Designing a nanobody against bacterial ribosomal protein bS20

How does a binder grip a surface crowded with positive charge? The site on bS20, a protein of the bacterial small ribosomal subunit, consists of helices in which lysines and arginines mingle with hydrophobic residues. A binder must satisfy the charges it covers, compete with water for hydrogen bonds and fit the shape beneath. All structures and binding effects described here are computed predictions, not laboratory measurements.

Target sequence: MPRIKSQIARLKTNQRDNVVNKTRKSQLKTAIKKFEAVLATNNKDEILKATKQVESVIDSTARTGTIHRNKASRTKSRIQKQINKIMGAK

Starting nanobody: EVQLVESGGGVVQPGRSLRLSCAASGFTFTIYSMHWVRQAPGKGLEWIGNIFYGDPAYYNPSLKSLVTISRDDSTNTLYLQMNSLRAEDTAIYYCARDALPFGYDPGELDDLDSWGKGTLVTVSS

Folding the sequences together gives this model.
């Protein structure tokens, strides 16, 4: 059921919705942009703090059904790849 | 300033292959999903696919057998390999950046916040 539609259909339909879902998506986008700004500082301690914060927002957004859990898991995996790249030099 | 510059377009014979490139600058390439989109003459935009660093590419199912998307994050370059080109593949091909870092939302072309000017591919029979 959740991902039955083609990728074109996913382009059109992945969170069909209502005004509440658009607001929660906007809040998620804002949190991720704040995280991007922290990544740009290259401050490892601040990056680790911000990672926990943005992952919490992603998880909360998935719990409300605003984004599918597969999208939440993919976003967190992508974030972790960048964290591993940044931290792996130590 | 975000810049996306496509290249590699031109006139090709049917049945041939072509690789398009998109040079990206002005942003951290590795944290953004990158997309290819095309527009045939007189038609709407058609999403081809996207790719994020370290992930397999995702494709429009109707084009999946015809195209391969790749990226080289050491040179900030996105690629589109097209095979067995036909006249109906004549289009302007655009490189576009997802609006959201780490994001993937293939349901909305409105969420592509930066676009190149496109490169024309003409498949002449």
């Amino acid at each position: 059921m959740p991902r039955i539609k083609s990728q074109i259909a996913r382009l059109k339909t992945n969170q069909r919705d209502n005004v509440v879902n658009k607001t929660r998506k906007s809040q998620l986008k804002t949190a991720i942009k704040k995280f991007e700004a922290v990544l740009a500082t290259n401050n490892k301690d601040e990056i680790l703090k911000a990672t926990k914060q943005v992952e919490s927002v992603i998880d909360s957004t998935a719990r409300t059904g605003t984004i599918h859990r597969n999208k939440a898991s993919r976003t967190k995996s992508r974030i972790q790849k960048q964290i591993n790249k940044i931290m792996g030099a130590k | 300033e975000v810049q996306l510059v496509e290249s590699g377009g031109g006139v090709v014979q049917p049945g041939r292959s072509l690789r398009l490139s998109c040079a990206a600058s002005g942003f951290t390439f590795t944290i953004y999903s990158m997309h290819w989109v095309r527009q045939a003459p007189g038609k709407g935009l058609e999403w081809i696919g996207n790719i994020f660093y370290g992930d397999p590419a995702y494709y429009n199912p109707s084009l999946k057998s015809l195209v391969t998307i790749s990226r080289d994050d050491s040179t900030n370059t996105l690629y589109l390999q097209m095979n067995s080109l036909r006249a109906e593949d004549t289009a302007i091909y655009y490189c576009a950046r997802d609006a959201l870092p780490f994001g993937y939302d293939p349901g909305e072309l409105d969420d592509l916040d930066s676009w190149g000017k496109g490169t024309l591919v003409t498949v002449s029979s």

Numbering runs sequentially along each chain, with no antibody scheme applied. The nanobody initially touches the target mainly through its loops CDR1, CDR2 and CDR3. Every mutation is in the nanobody, and each mutant is made from and compared with the working design, the best so far.

Is T30S/D55E expected to strengthen, weaken or preserve binding?

Result: Preserve it, by this estimate, and the working design stays. In CDR1, S30 loses threonine's hydrogen bonds to target Q82. In CDR2, E55 keeps aspartate's salt bridges to target R78 and K81 and also rests against R78. The losses and gains may offset each other.

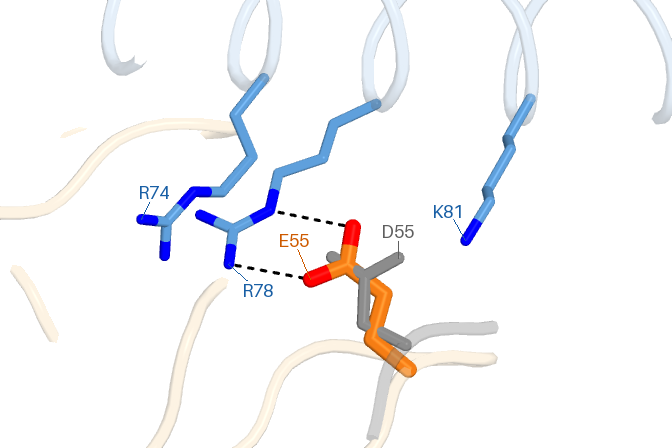
D55E is shown with target R74, R78 and K81, the old side chain in gray, the new one in orange and target residues in blue. Only one of the repeated predictions is pictured each time, with dashes for its possible hydrogen bonds; a bond that most other predictions lack is treated as absent in the text.

Is F52Y/D55E tolerated without loss of predicted affinity?

Result: Yes, and predicted affinity even improves, so both mutations are carried forward. In CDR2, Y52 lies against target R78 as phenylalanine did, while E55 pairs with R78 but no longer with target K81. The pose shifts, and the contacts offer no clear explanation for the gain.

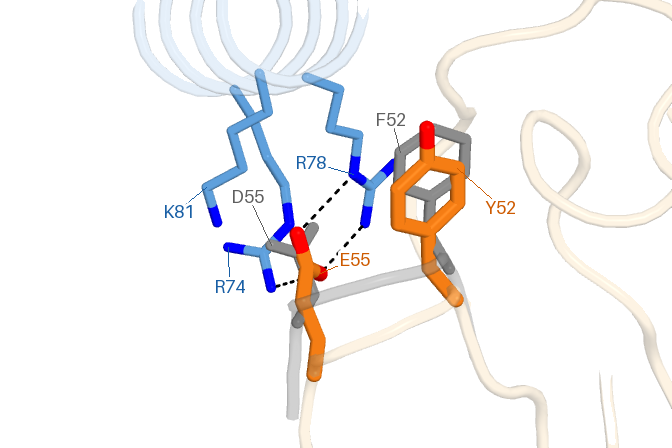
F52Y/D55E is shown with target R74, R78 and K81.

Compare P101Y/F102L with the working design: which is modelled to bind more tightly?

Result: The working design. Its CDR3 residue F102 nestles among target F35, L39, R78, I79 and Q82, whereas L102 only grazes target K29. Y101 keeps proline's contact with target I32 but not E36. Withdrawal from the hydrophobic patch probably hurts, though either mutation could cause it.

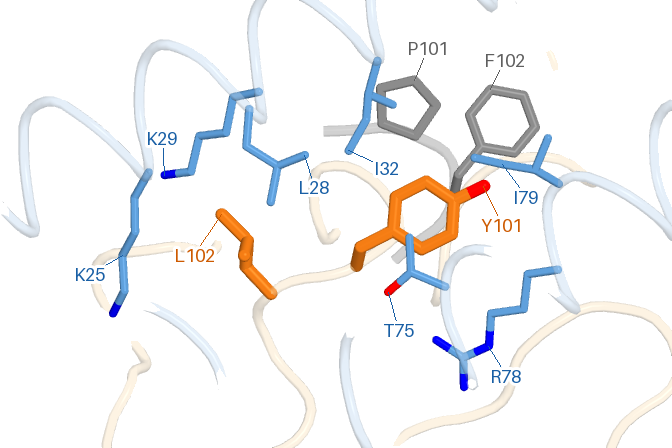
P101Y/F102L is shown with target K29, I32, R78 and I79, the old binder overlaid on the new pose.

F102L/Y104F: keep or toss, going by predicted binding?

Result: Either; computed binding is about the same, and neither mutation is adopted. This time L102 stays in the patch, against target I32, F35, R78 and I79. Nearby in CDR3, Y104 hardly reached target R78, but F104 meets target L28, I32, I67, K71 and T75. That added packing may compensate for the smaller residue at 102.

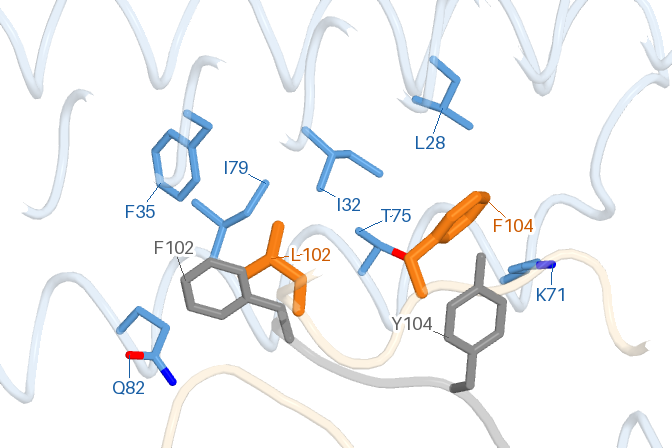
F102L/Y104F is shown with target L28, I32, F35, K71, T75 and I79.

Is predicted binding enhanced by T30V/L100F?

Result: No, it is diminished, and the mutant is dropped. V30, like the threonine before it, only skims the target. In CDR3, L100 lay against target K29 and I32, while F100 sits against K25 and K29. Leaving a hydrophobic partner for a lysine may be a poor exchange, though this pair does not isolate it.

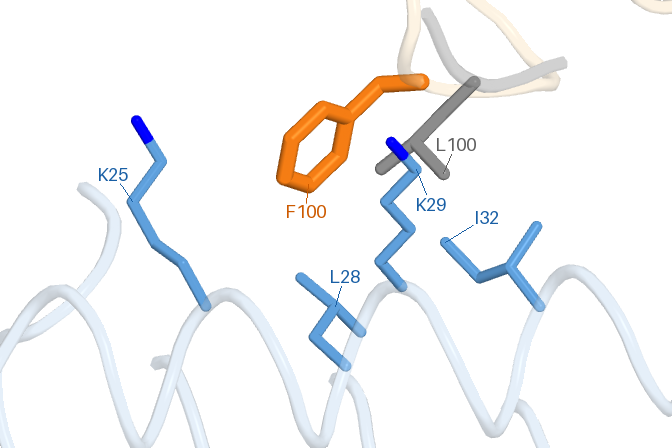
L100F is shown with target K25, L28, K29 and I32.

What is your best estimate: does F102N strengthen, weaken or preserve binding?

Result: It weakens predicted binding, so F102 stays. N102 leaves the patch around target F35, L39 and I79, instead touching K71 and making a backbone hydrogen bond with R74. A small polar amide is probably a poor substitute for a ring on that oily surface.

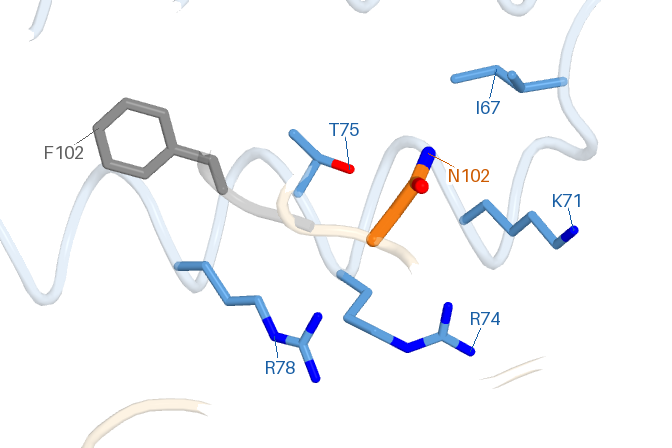
F102N is shown with target K71, R74, T75 and R78, the old binder overlaid on the new pose.

Can the design take Y52F/E108D without losing predicted affinity?

Result: Yes, with computed affinity about unchanged, and the working design stands. Either ring at 52 lies against target R78. In CDR3, the shorter D108 gives up glutamate's salt bridge to target K71 and finds no lasting partner. Neither that bridge nor the tyrosine hydroxyl appears essential here.

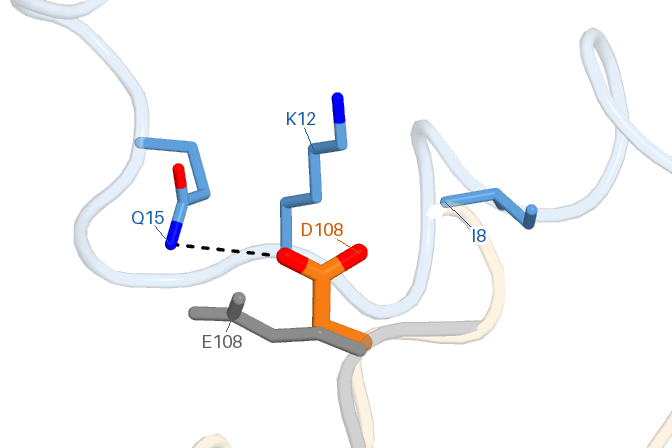
E108D is shown with target I8, K12 and Q15, the old binder overlaid on the new pose.

Which is expected to bind more tightly, Y32K/P101K or the working design?

Result: The working design, by a wide predicted margin. Its Y32, in CDR1, hydrogen bonds to target E36, and its P101 fits against target I32 and E36. The mutant cannot be placed reliably, so its contacts are unknown. Adding lysines opposite an already positive surface plausibly brings repulsion on top of lost packing.

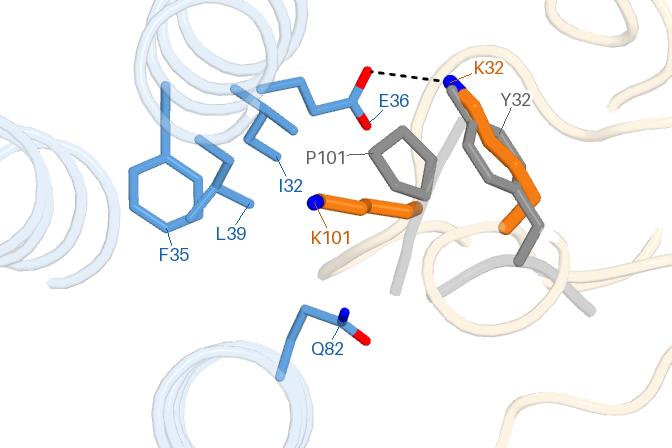
Y32K/P101K is shown with target I32, F35, E36, L39 and Q82.

Y104E/D105Y: keep or toss, as far as modelled binding goes?

Result: Either; modelled binding is essentially unaffected, and the pair is not carried forward. E104 forms a salt bridge with target R74, where tyrosine only brushed R78. Y105, however, loses aspartate's contact with target K71. In effect the negative charge moves along CDR3, apparently trading one basic partner for another.

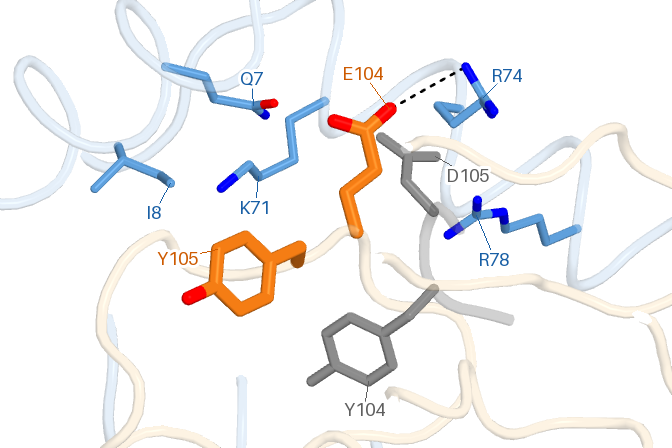
Y104E/D105Y is shown with target K71, R74 and R78.

Does F102I enhance predicted binding?

Result: No, it diminishes it, and phenylalanine is retained. I102 makes only glancing contact with target K71, T75 and R78, losing the ring's hold on F35, L39 and I79. Hydrophobicity alone seems insufficient. Isoleucine branches next to the backbone and may fit this loop less readily than phenylalanine, or than leucine does alongside Y104F.

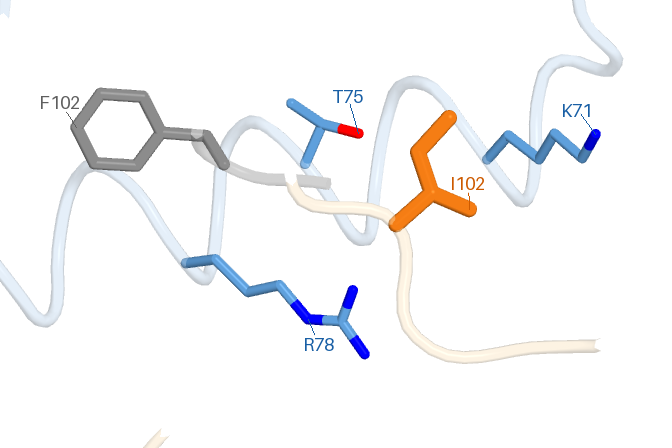
F102I is shown with target K71, T75 and R78, the old binder overlaid on the new pose.

Would you expect L100F alone to strengthen, weaken or preserve binding?

Result: Weaken it, by this estimate, so it is set aside. F100 keeps leucine's contacts with target K29 and I32 and adds L28, while binder E108 gains a salt bridge to target K25. These contacts do not explain the loss, but both mutants carrying F100 fare worse, suggesting that the ring fits awkwardly.

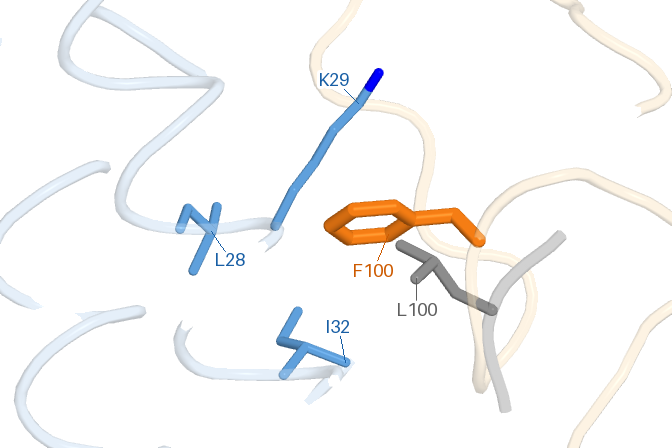
L100F is shown with target L28, K29 and I32.

Is E55Q/P101N tolerated without loss of computed affinity?

Result: No, computed affinity falls sharply, and the mutant is discarded. No dependable bound arrangement emerges. Q55 removes the charge that paired with target R78, and N101 replaces the rigid proline that lay against target I32 and E36. Weaker attraction, a looser CDR3 or both could be responsible.

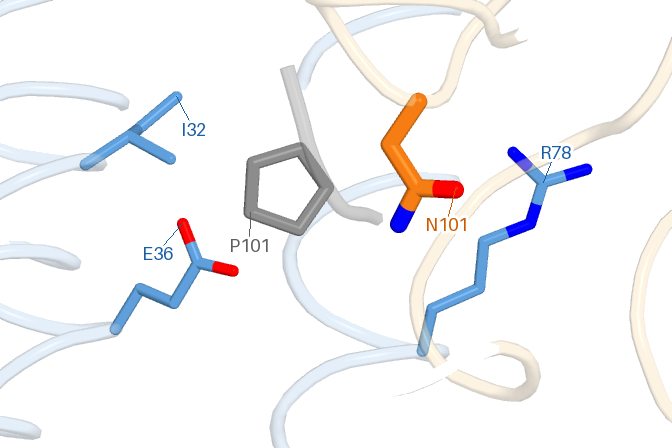
P101N is shown with target I32, E36 and R78, the mutant overlaid on the earlier design's pose.

Set I31F/F102G beside the working design: which is predicted to bind more tightly?

Result: The mutant, which becomes the working design. In CDR1, I31 rested on target Q82, whereas F31 spreads across I32, F35, E36, L39 and Q82. G102 gives up the patch and makes backbone hydrogen bonds with target R74 and T75. In the shifted pose, binder T28 also hydrogen bonds to target E36.

A ring from CDR1 thus covers much of the surface that a ring from CDR3 used to cover. This may be why F102 can be spared here, although neither mutation is tested alone.

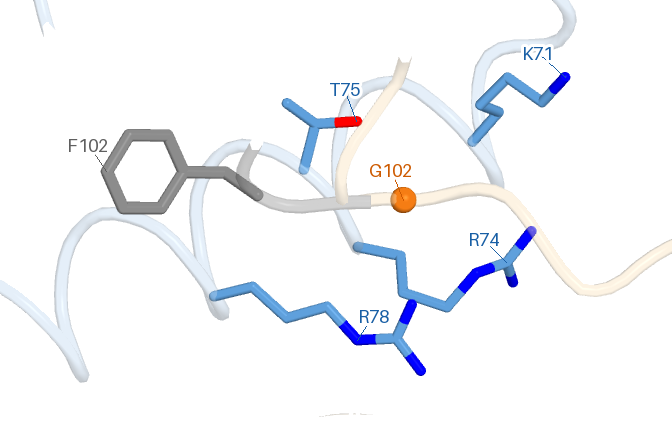
F102G is shown with target K71, R74, T75 and R78, the old binder overlaid on the new pose.

F31Y/G102T: keep or toss, on predicted binding?

Result: Toss; predicted binding is far worse. Y31 still touches target E36, L39 and Q82 but loses I32 and F35. T102 presses against target T75 and I79, and its backbone bonds to R78 instead of R74 and T75. The hydroxyl may be costly to bury in the patch, or threonine may disturb a close approach that glycine allows.

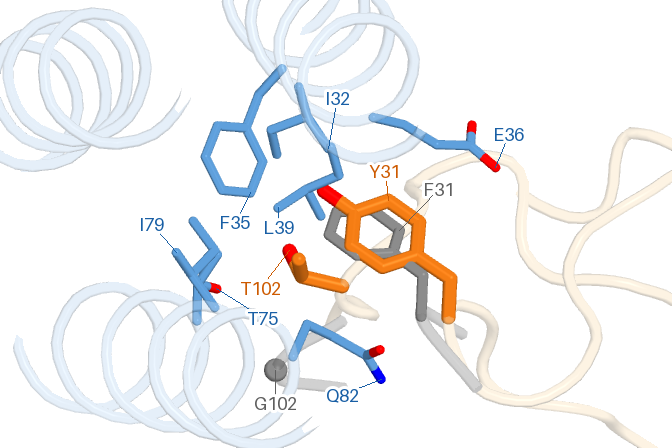
F31Y/G102T is shown with target I32, F35, E36, L39, T75 and I79.

Is modelled binding enhanced by E55D/D113I?

Result: No, it is diminished, and the working design stays. D55 retains the salt bridges that E55 now makes with target R78 and K81. In CDR3, I113 loses aspartate's faint contact with target K33, and elsewhere binder T28 lets go of target E36. Those lost hydrogen bonds or the reduced negative charge may account for the decline.

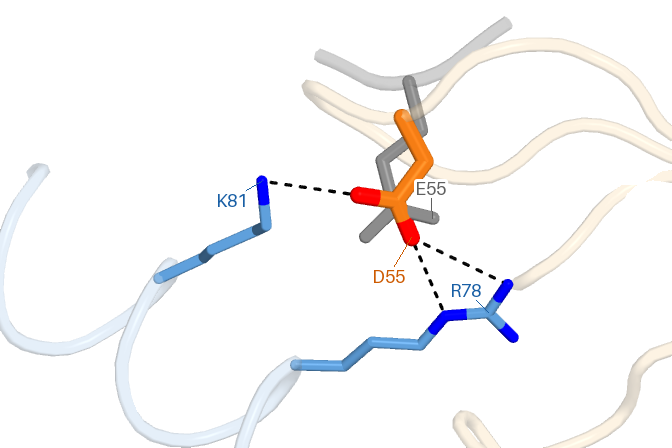
E55D is shown with target R78 and K81.

By your estimate, does L100I strengthen, weaken or preserve binding?

Result: It strengthens predicted binding and is carried forward. In the current pose, L100 touches target L28 and K29; I100 keeps these and adds I32 and K71. The side chains are the same size, so the gain probably comes from branching that better matches the surface.

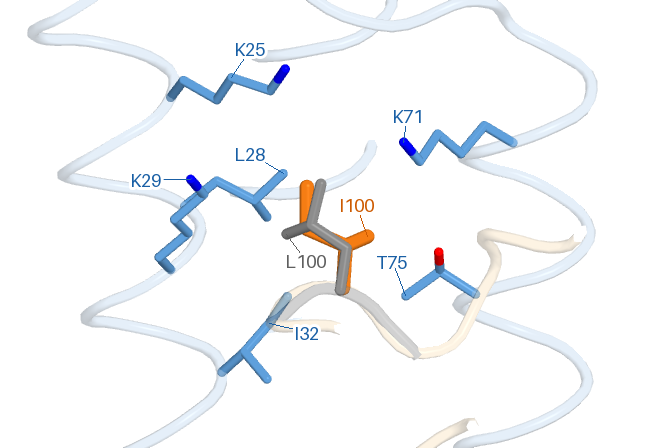
L100I is shown with target L28, K29, I32 and K71.

The best design overall carries I31F/F52Y/D55E/L100I/F102G. Its predicted binding is far better than that of the starting nanobody, with moderate confidence in the modelled interface.

Final sequence: EVQLVESGGGVVQPGRSLRLSCAASGFTFTFYSMHWVRQAPGKGLEWIGNIYYGEPAYYNPSLKSLVTISRDDSTNTLYLQMNSLRAEDTAIYYCARDAIPGGYDPGELDDLDSWGKGTLVTVSS

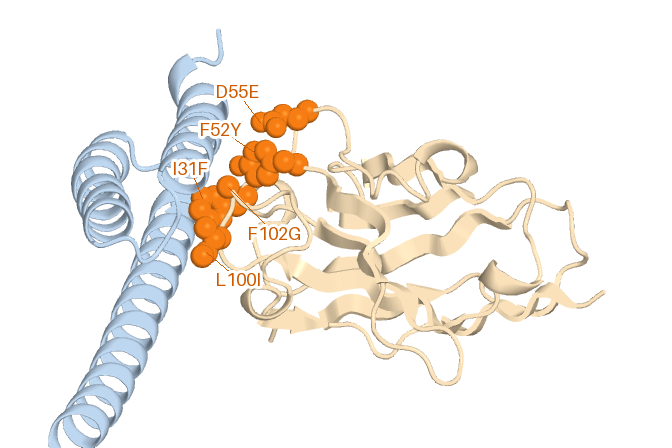
The whole final complex is shown with the target in pale blue, the binder in pale orange and side chains that differ from the start as orange spheres.

The predictions favor a hydrophobic side chain on the target patch formed by I32, F35, L39 and I79. In the best design, binder F31 supplies it, while G102 and G103 make backbone hydrogen bonds along target R74, T75 and R78. Beside them, the predictions favor a compact aliphatic residue at binder position 100, preferably isoleucine, and proline at 101. Every mutant lacking that proline fares worse, although each carries another mutation too.

Around this core, the favored design is polar and acidic. Binder T28 and Y32 hydrogen bond to target E36, and binder T30 and Y52 to target Q82, with the ring of Y52 against target R78. Binder E55 pairs with target R78 and K81, while binder E108 and D111 engage the target's lysines around K25 and K71. Binder positions 104, 105 and 108 appear more forgiving in the combinations tried.

The predictions argue against phenylalanine at 100, lysines at 32 and 101 together, and tyrosine at 31 combined with threonine at 102. They also disfavor pulling a ring off the hydrophobic patch unless another nonpolar side chain takes its place.